# Tuning a nanobody against a YgiT-type zinc finger protein

The target is a bacterial YgiT-type zinc finger domain-containing protein, or possibly one domain of it. The binder is a 123-residue nanobody.

Target sequence: MKITKSHNLCPLCGGTKKKGKTIFAVDLGFGVVVVREVPATVCSQCGADWIGDSVAKKLEKIVEEARKRHNLVEVMSLSK

Starting nanobody: QVQLQESGGGLVQAGSSLRLACAATGSTFFIRNMGWYRQAPGKQRGMVAIINSSGRTYYADSVKGRFTISRDNAKNTVYLQMNSLKPEDTATYYCHAQRGGIFSDDDPAYRYWGQGTQVTVSS

Predicted starting complex, target first:
């Protein structure tokens, strides 16, 4: 059970993990980017979350584009 | 790589307060979950408090109402405010961080630990 085979148990608190949504935010110095409705695995007990590889790559590209725009605040949703 | 450095431990009397700090340095961009664990001699390491990237917190039953976890994003630092300390809180306290974003949520390469800071509460 301590090995990495259990998909639904949180390694931090022992609670249940389920598919859900989270928020990704980063301060770029000149501005802030907030991305809502980010697909993640979320522990229902402690709120810890994990973002998978394909979503993380998408977030990296969003941040790269935001660096070019230099807006003070950007807020967006991956569900739209 | 992420490096974690704890500070703030010490010897205090029961009923006292103490604040632990854990500074994170290195590649902190994808750190999603941070927390505090503790281990007393002869015991297993146990979760004390967890804080996620959105500021949501979770506490072990034994510390609820007495301990508060928080973070300062500008300093990449997580804190544990410990109030109403009891002798049973005596332990080595470890800062923990978990990076997400690329691979498995359980991969040990994405979990980081500090070296620990001792908290001793005398009766």

The site centres on the target's Leu12 and Cys13 loop and its stretch from Ser44 to Asp53, with Thr22 to Phe24 alongside. All three binding loops of the nanobody, CDR1 to CDR3, reach it. Residues are numbered sequentially along each chain, not by an antibody scheme. Every structure and binding effect here comes from computation, not experiment.

## Both sides of the site: CDR3 and CDR2

Problem: Binder Asp105 forms a salt bridge with target Lys17, and meets Trp50 through packing and a backbone hydrogen bond. Does Asp105Ser do anything to predicted binding?

Solution: Not really, and the starting design stays. Ser105 only grazes target His7 and Lys17, so the salt bridge appears dispensable.

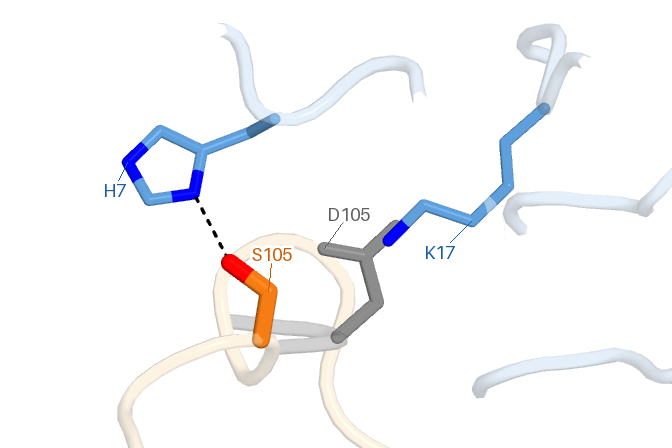
Asp105Ser near target His7 and Lys17, with the old side chain gray, the new one orange and target residues blue. Here and below, any dashes link polar atoms that lie close in one sampled model; only those that persist from model to model count as bonds in the text.

Problem: Binder Ile50 rests against target Leu12, Cys13 and Cys46. Is Ile50Lys predicted to strengthen or weaken binding?

Solution: It is predicted to weaken it greatly. The mutant cannot be placed reliably, probably because this hydrophobic patch offers a buried charge no partner.

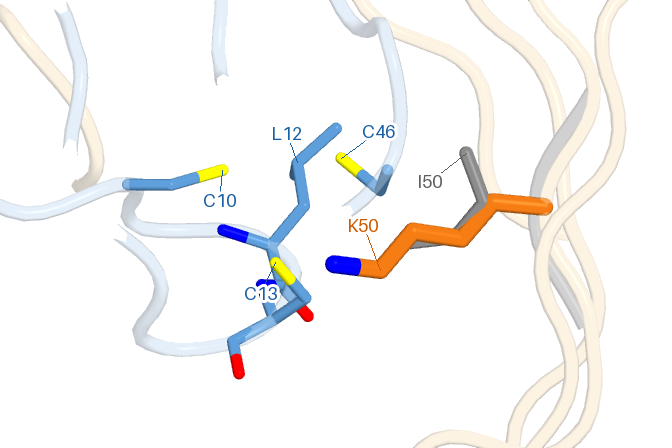
Ile50Lys overlaid on the earlier pose, with target Cys10, Leu12, Cys13 and Cys46.

Problem: Binder Tyr58 lies against target Cys13, Gln45 and Cys46 and hydrogen-bonds to Gln45. Should Tyr58Arg go into affinity maturation?

Solution: No; it seems to undermine modelled binding. No dependable pose emerges, and a flexible, charged chain may be a poor substitute for a flat ring.

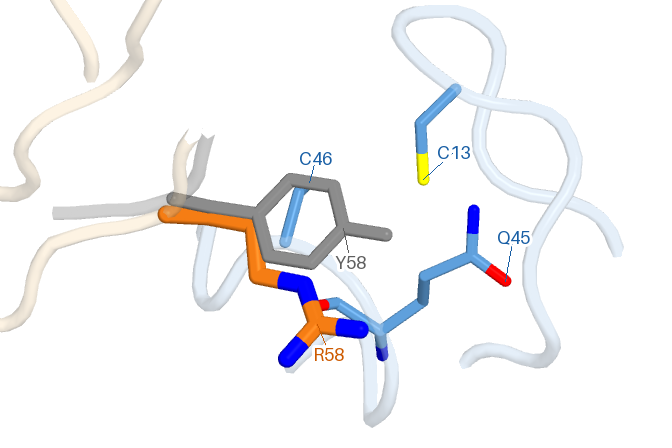
Tyr58Arg beside target Cys13, Gln45 and Cys46.

Problem: Binder Gln98 touches and hydrogen-bonds to target Trp50. How does Gln98Asp stack up against the best design so far?

Solution: Far ahead in predicted binding, and it is carried forward. Asp98 only brushes target Leu12 and Trp50, while binder His96 gains contact with Leu12. The shorter side chain may let its neighbours settle, though the contacts hardly explain so large a gain.

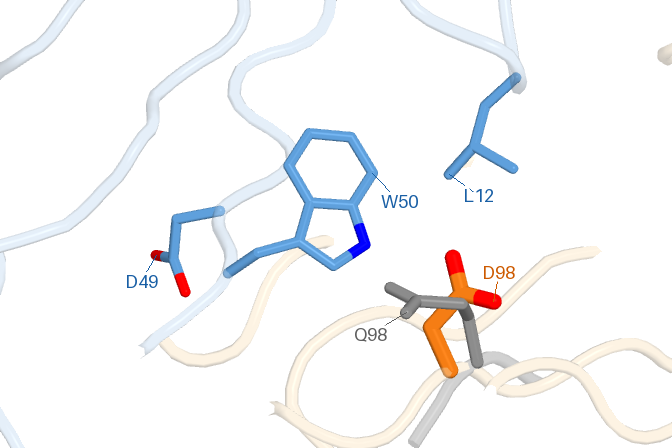
Gln98Asp with target Leu12, Asp49 and Trp50.

Problem: Binder Gly101 shares a backbone hydrogen bond with target Ile51, Ile102 grazes target Asp53, and Ser104 has no lasting contact. Would I regret ordering Gly101Tyr/Ile102Leu/Ser104Asn?

Solution: Probably; predicted binding gets worse. Tyr101 meets target Thr41, Leu102 meets Trp50, and the Ile51 bond passes to binder Gly100. Binder Phe30 leaves target Leu59. This mutant alone cannot show which edit is responsible.

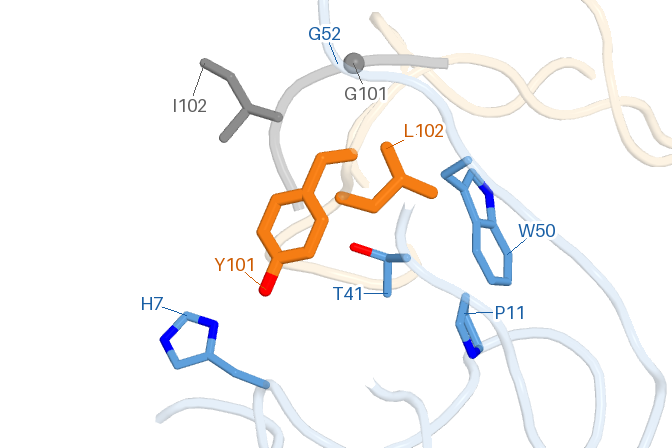
Gly101Tyr/Ile102Leu with target residues including Thr41, Trp50 and Gly52.

## CDR1 and the cysteine patch

Problem: Binder Arg32 forms a salt bridge with target Asp49, hydrogen-bonds to Thr22 and the Ile23 backbone, and leans on Ile51. Does Arg32Pro affect binding at all?

Solution: Yes, predicted binding weakens sharply. Pro32 merely touches Asp49, the pose shifts, and binder Phe29 leaves target Phe24 and Val63. Losing arginine's polar network is the likely cause, perhaps compounded by proline's rigid backbone.

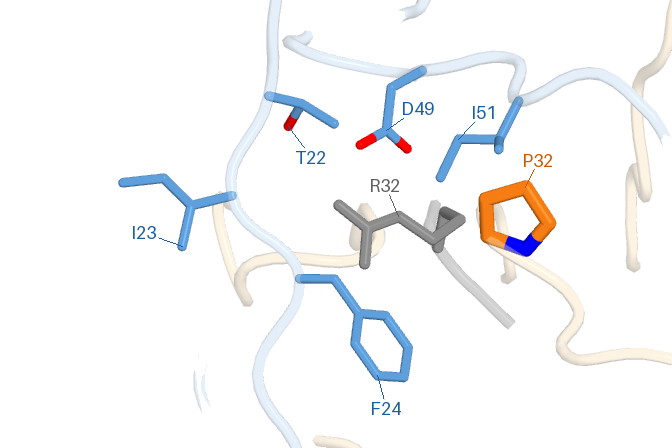
Arg32Pro with target Thr22, Ile23, Phe24, Asp49 and Ile51.

Problem: Binder Phe29 contacts target Phe24, Val26 and Val63, Arg32 holds its polar network, and Gly100 skims target Ile51. Is Phe29Trp/Arg32Leu/Gly100Lys expected to strengthen or weaken binding?

Solution: It is expected to weaken it greatly. Trp29 meets target Glu60, Leu32 meets Trp50 and Ile51, and Lys100 touches Ala56 and pairs with Asp53. That new salt bridge apparently cannot offset the combined losses.

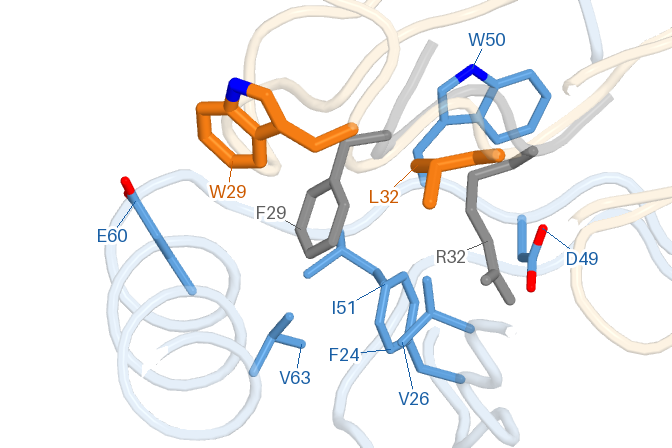
Phe29Trp/Arg32Leu with target residues including Phe24, Asp49, Ile51 and Glu60.

Problem: Binder Tyr58 covers target Cys13, Gln45 and Cys46. Does Tyr58His belong in the maturation round?

Solution: No; computed binding falls. His58 keeps Gln45 and Cys46 but loses Cys13 and the hydrogen bond. A smaller, more polar ring probably covers the patch less well.

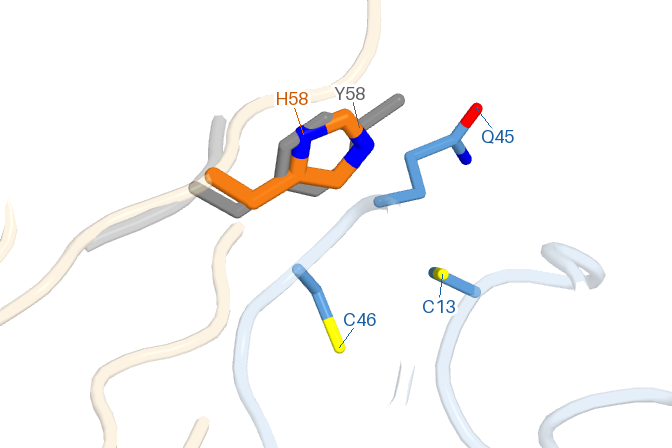
Tyr58His beside target Cys13, Gln45 and Cys46.

## CDR3 along target Trp50 and Ile51

Problem: Binder Gly101 bonds backbone to backbone with target Ile51. How does Gly101Tyr alone compare with the best design so far?

Solution: It falls behind in predicted binding. Tyr101 keeps the bond and reaches target Ala56, and binder Gly100 also bonds to Ile51. These added contacts leave the decline unexplained.

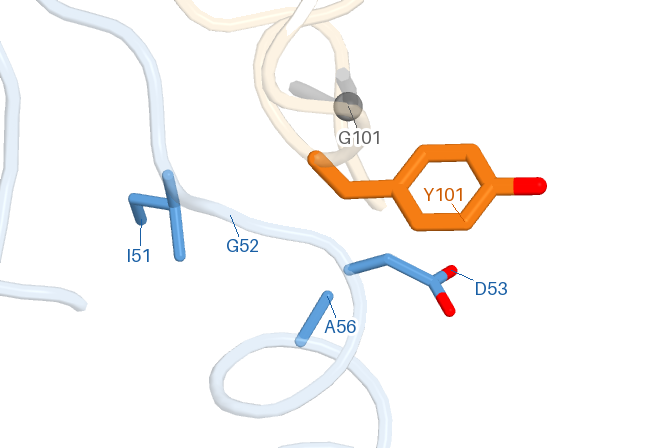
Gly101Tyr with target Ile51, Gly52, Asp53 and Ala56.

Problem: Binder Asp98 brushes target Leu12 and Trp50, Asp105 now only skims target Pro11, and Tyr110 has no regular partner. Is Asp98Ser/Asp105Ser/Tyr110Phe an order I'd regret?

Solution: Probably; modelled binding worsens. Ser98 keeps the same light contacts and Phe110 stays free, while Ser105 touches target Pro11 and Trp50 and hydrogen-bonds to Lys17. Losing Asp98 is a plausible cause, since Asp105Ser is neutral in the starting design, but that edit is not isolated.

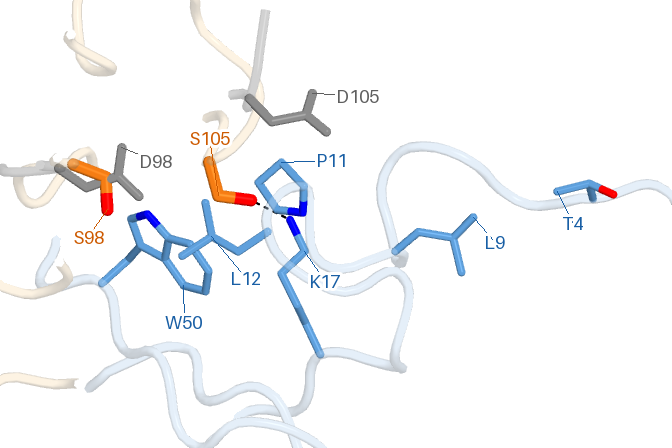
Asp98Ser/Asp105Ser with target residues including Pro11, Leu12, Lys17 and Trp50.

Problem: Binder Gly101 bonds to target Ile51, Ile102 grazes target Asp53, and Phe103 now has no stable contact. Does Gly101Tyr/Ile102Leu/Phe103Lys change binding at all?

Solution: Yes, it strengthens predicted binding, and all three edits are kept. Tyr101 rests on target Ile51 and Ala56, and Leu102 on Trp50 and Gly52. The backbones of binder Gly100 and Leu102 bond to Ile51, while binder Phe30 leaves target Ala56, Leu59 and Glu60.

Closer backbone pairing may explain the gain. Credit belongs to the combination: Lys103 holds nothing on the target, yet the other two edits lose ground when joined by Ser104Asn instead.

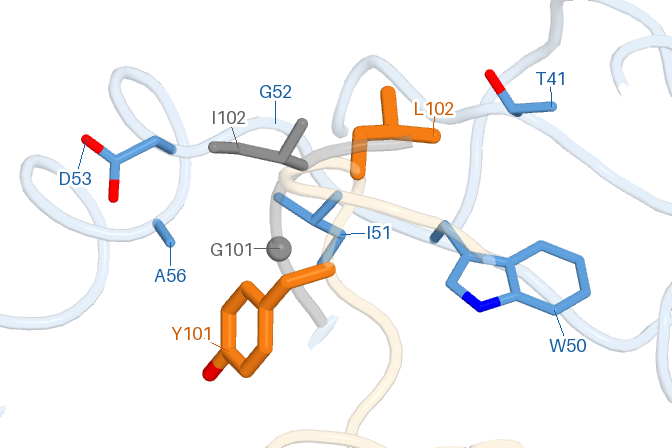
Gly101Tyr/Ile102Leu with target residues including Trp50, Ile51, Gly52 and Ala56.

## The centre and its margins

Problem: Binder Phe29 now just brushes target Phe24. Binder Asn33 touches target Leu12 and Ala48 and bonds to the Asp49 backbone, while Tyr58 covers the cysteine patch. Is Phe29His/Asn33Val/Tyr58Asn predicted to tighten or loosen binding?

Solution: It is predicted to loosen it severely, and no trustworthy pose emerges. Removing both Asn33's hydrogen-bonding group and Tyr58's ring may be too much, though the edits cannot be separated.

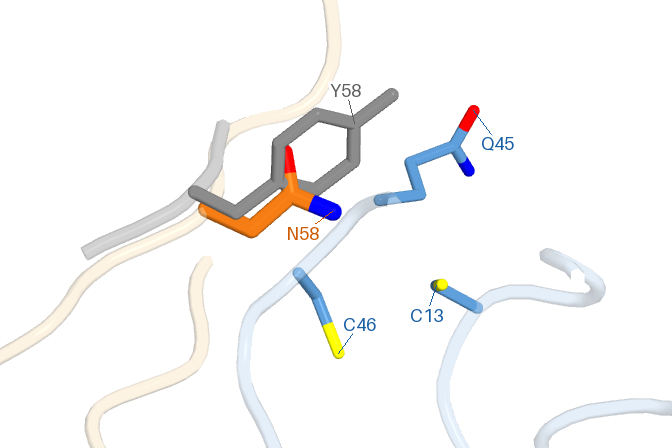
Tyr58Asn overlaid on the earlier pose, with target Cys13, Gln45 and Cys46.

Problem: Binder Arg99 makes no persistent contact with the target. Should Arg99Ser go into affinity maturation?

Solution: Yes; it seems to boost computed binding and is carried forward. Ser99 is equally detached, but binder Tyr101 gains target Phe24. The effect is probably indirect, perhaps through the shape of the loop.

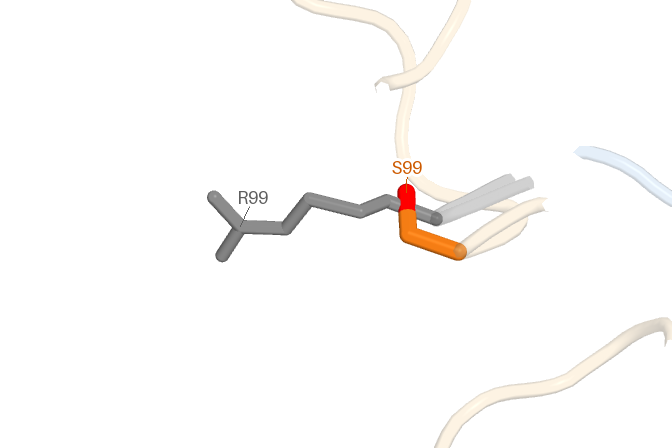
Arg99Ser, with no target residue close enough to draw.

Problem: Binder Ser53 lightly touches target Thr22, Ile23 and Asp49. Where does Ser53Arg stand against the best design so far?

Solution: Far behind in predicted binding. Arg53 only grazes target Ala25. Binder Tyr101 trades target Phe24 and Ile51 for Asp53, and Leu102 loses target Gly52, although CDR1 regains some packing. Arginine may be too bulky here, disturbing the fit elsewhere.

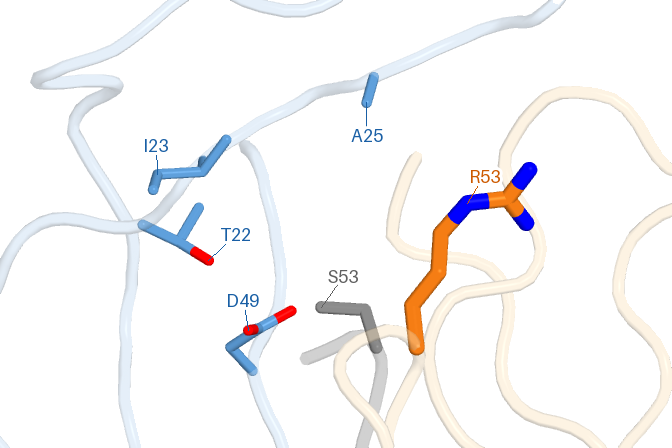
Ser53Arg with target Thr22, Ile23, Ala25 and Asp49.

## From the cysteine patch to target Ile51

Problem: Binder Tyr58 sets its ring on the cysteine patch and hydrogen-bonds to target Gln45. Would I regret ordering Tyr58Phe?

Solution: Not really; predicted binding is about unchanged, and tyrosine stays. Phe58 still covers target Cys13, Gln45 and Cys46 without the hydrogen bond, suggesting that the hydroxyl adds little.

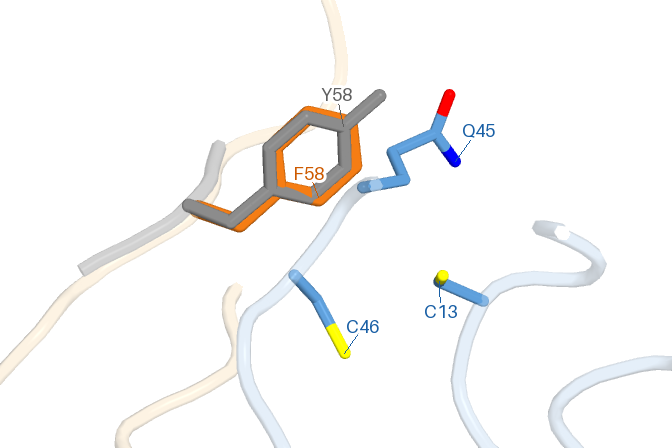
Tyr58Phe beside target Cys13, Gln45 and Cys46.

Problem: Starting from those same contacts of binder Tyr58, does Tyr58Leu do anything to binding?

Solution: Yes, modelled binding drops steeply. Leu58 reaches both target cysteines but misses Gln45. Binder Tyr37 loses its packing against target Leu12, and Tyr101 leaves target Phe24 and Ile51. Hydrophobicity seems insufficient without a broad, flat ring.

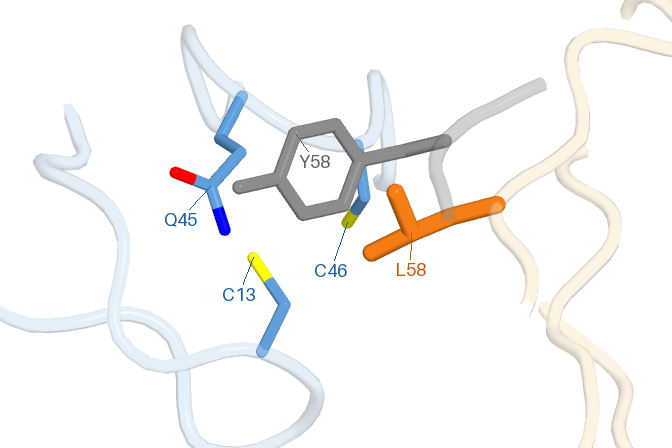
Tyr58Leu beside target Cys13, Gln45 and Cys46.

Problem: Binder Thr28 has no settled contact. Binder Gly100 and Leu102 pair with the backbone of target Ile51, and Leu102 also touches Trp50 and Gly52. Is Thr28Ile/Gly100Pro/Leu102Ile predicted to strengthen or weaken binding?

Solution: It is predicted to weaken it greatly. Ile28 stays free, Pro100 only skims Ile51, and Ile102 keeps Trp50 but moves its backbone bond to target Asp53. Proline lacks an amide hydrogen and restricts the backbone, so it may disrupt the pairing, though the other edits could contribute.

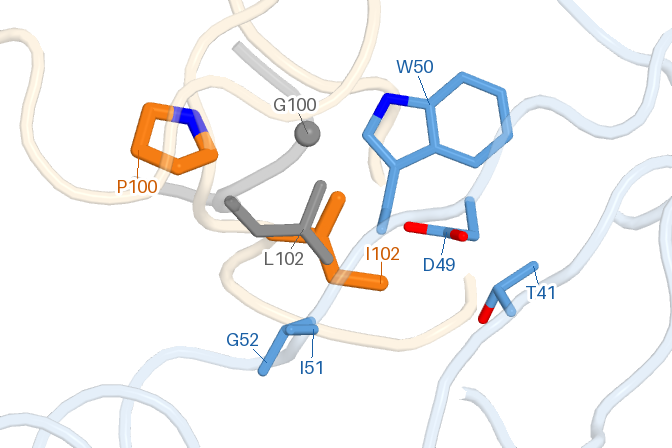
Gly100Pro/Leu102Ile with target residues including Trp50, Ile51 and Gly52.

Problem: Binder Arg32 still links target Thr22, Ile23, Asp49 and Ile51. Should Arg32Leu alone enter the maturation round?

Solution: No; it badly undermines predicted binding. Leu32 retains only Ile51, which binder Tyr101 now loses. As with proline, the missing salt bridge and hydrogen bonds are the likely reason.

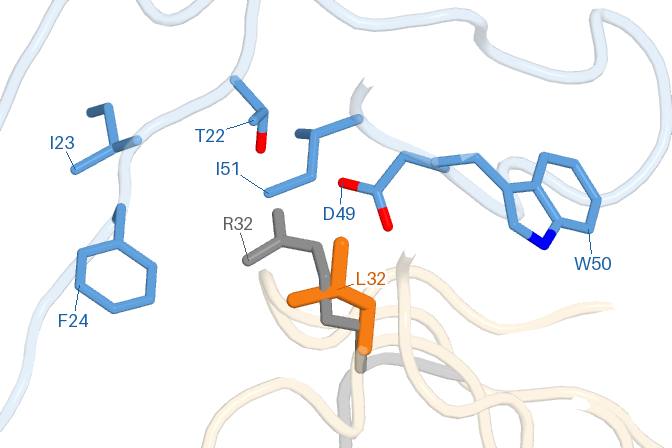
Arg32Leu with target residues including Thr22, Ile23, Asp49 and Ile51.

## What this target wants

The best design overall carries Gln98Asp/Arg99Ser/Gly101Tyr/Ile102Leu/Phe103Lys, all in CDR3. It is predicted to bind far better than the start, with a confidently modelled interface.

Final sequence: QVQLQESGGGLVQAGSSLRLACAATGSTFFIRNMGWYRQAPGKQRGMVAIINSSGRTYYADSVKGRFTISRDNAKNTVYLQMNSLKPEDTATYYCHADSGYLKSDDDPAYRYWGQGTQVTVSS

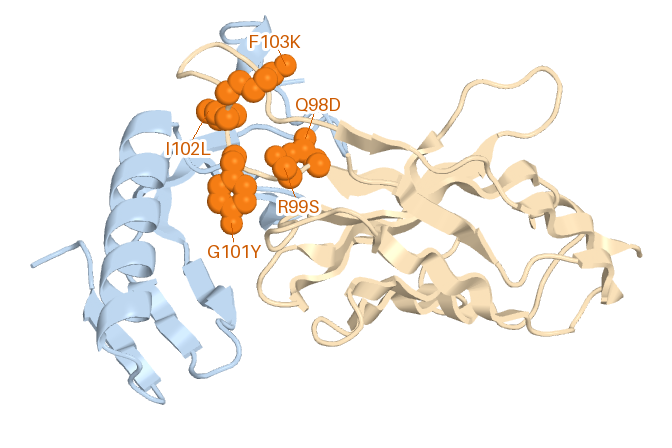
The final complex, with the target pale blue, the binder pale orange and side chains that differ from the start as orange spheres.

The predictions favor preserving the binder's CDR1 and CDR2 anchors: arginine at 32 for the polar network around target Asp49, hydrophobic isoleucine at 50 against target Leu12 and Cys46, and tyrosine or phenylalanine at 58 over the cysteine patch. Binder Asn33, Tyr37, Asn52 and Arg56 hydrogen-bond to the target's backbone, though none is tested alone.

In CDR3, they favor Asp98, which in the final model hydrogen-bonds to target Trp50, and serine over arginine at 99. Gly100 and Leu102 pair with the backbone of target Ile51, while Tyr101 covers target Phe24 and Ile51. Tyr101, Leu102 and Lys103 are supported only as a set.

The predictions argue against lysine at binder position 50, arginine at 53, proline or leucine at 32, and smaller or non-aromatic side chains at 58. They also caution against disturbing the CDR3 backbone pairing, and against assuming that an added contact means a better design.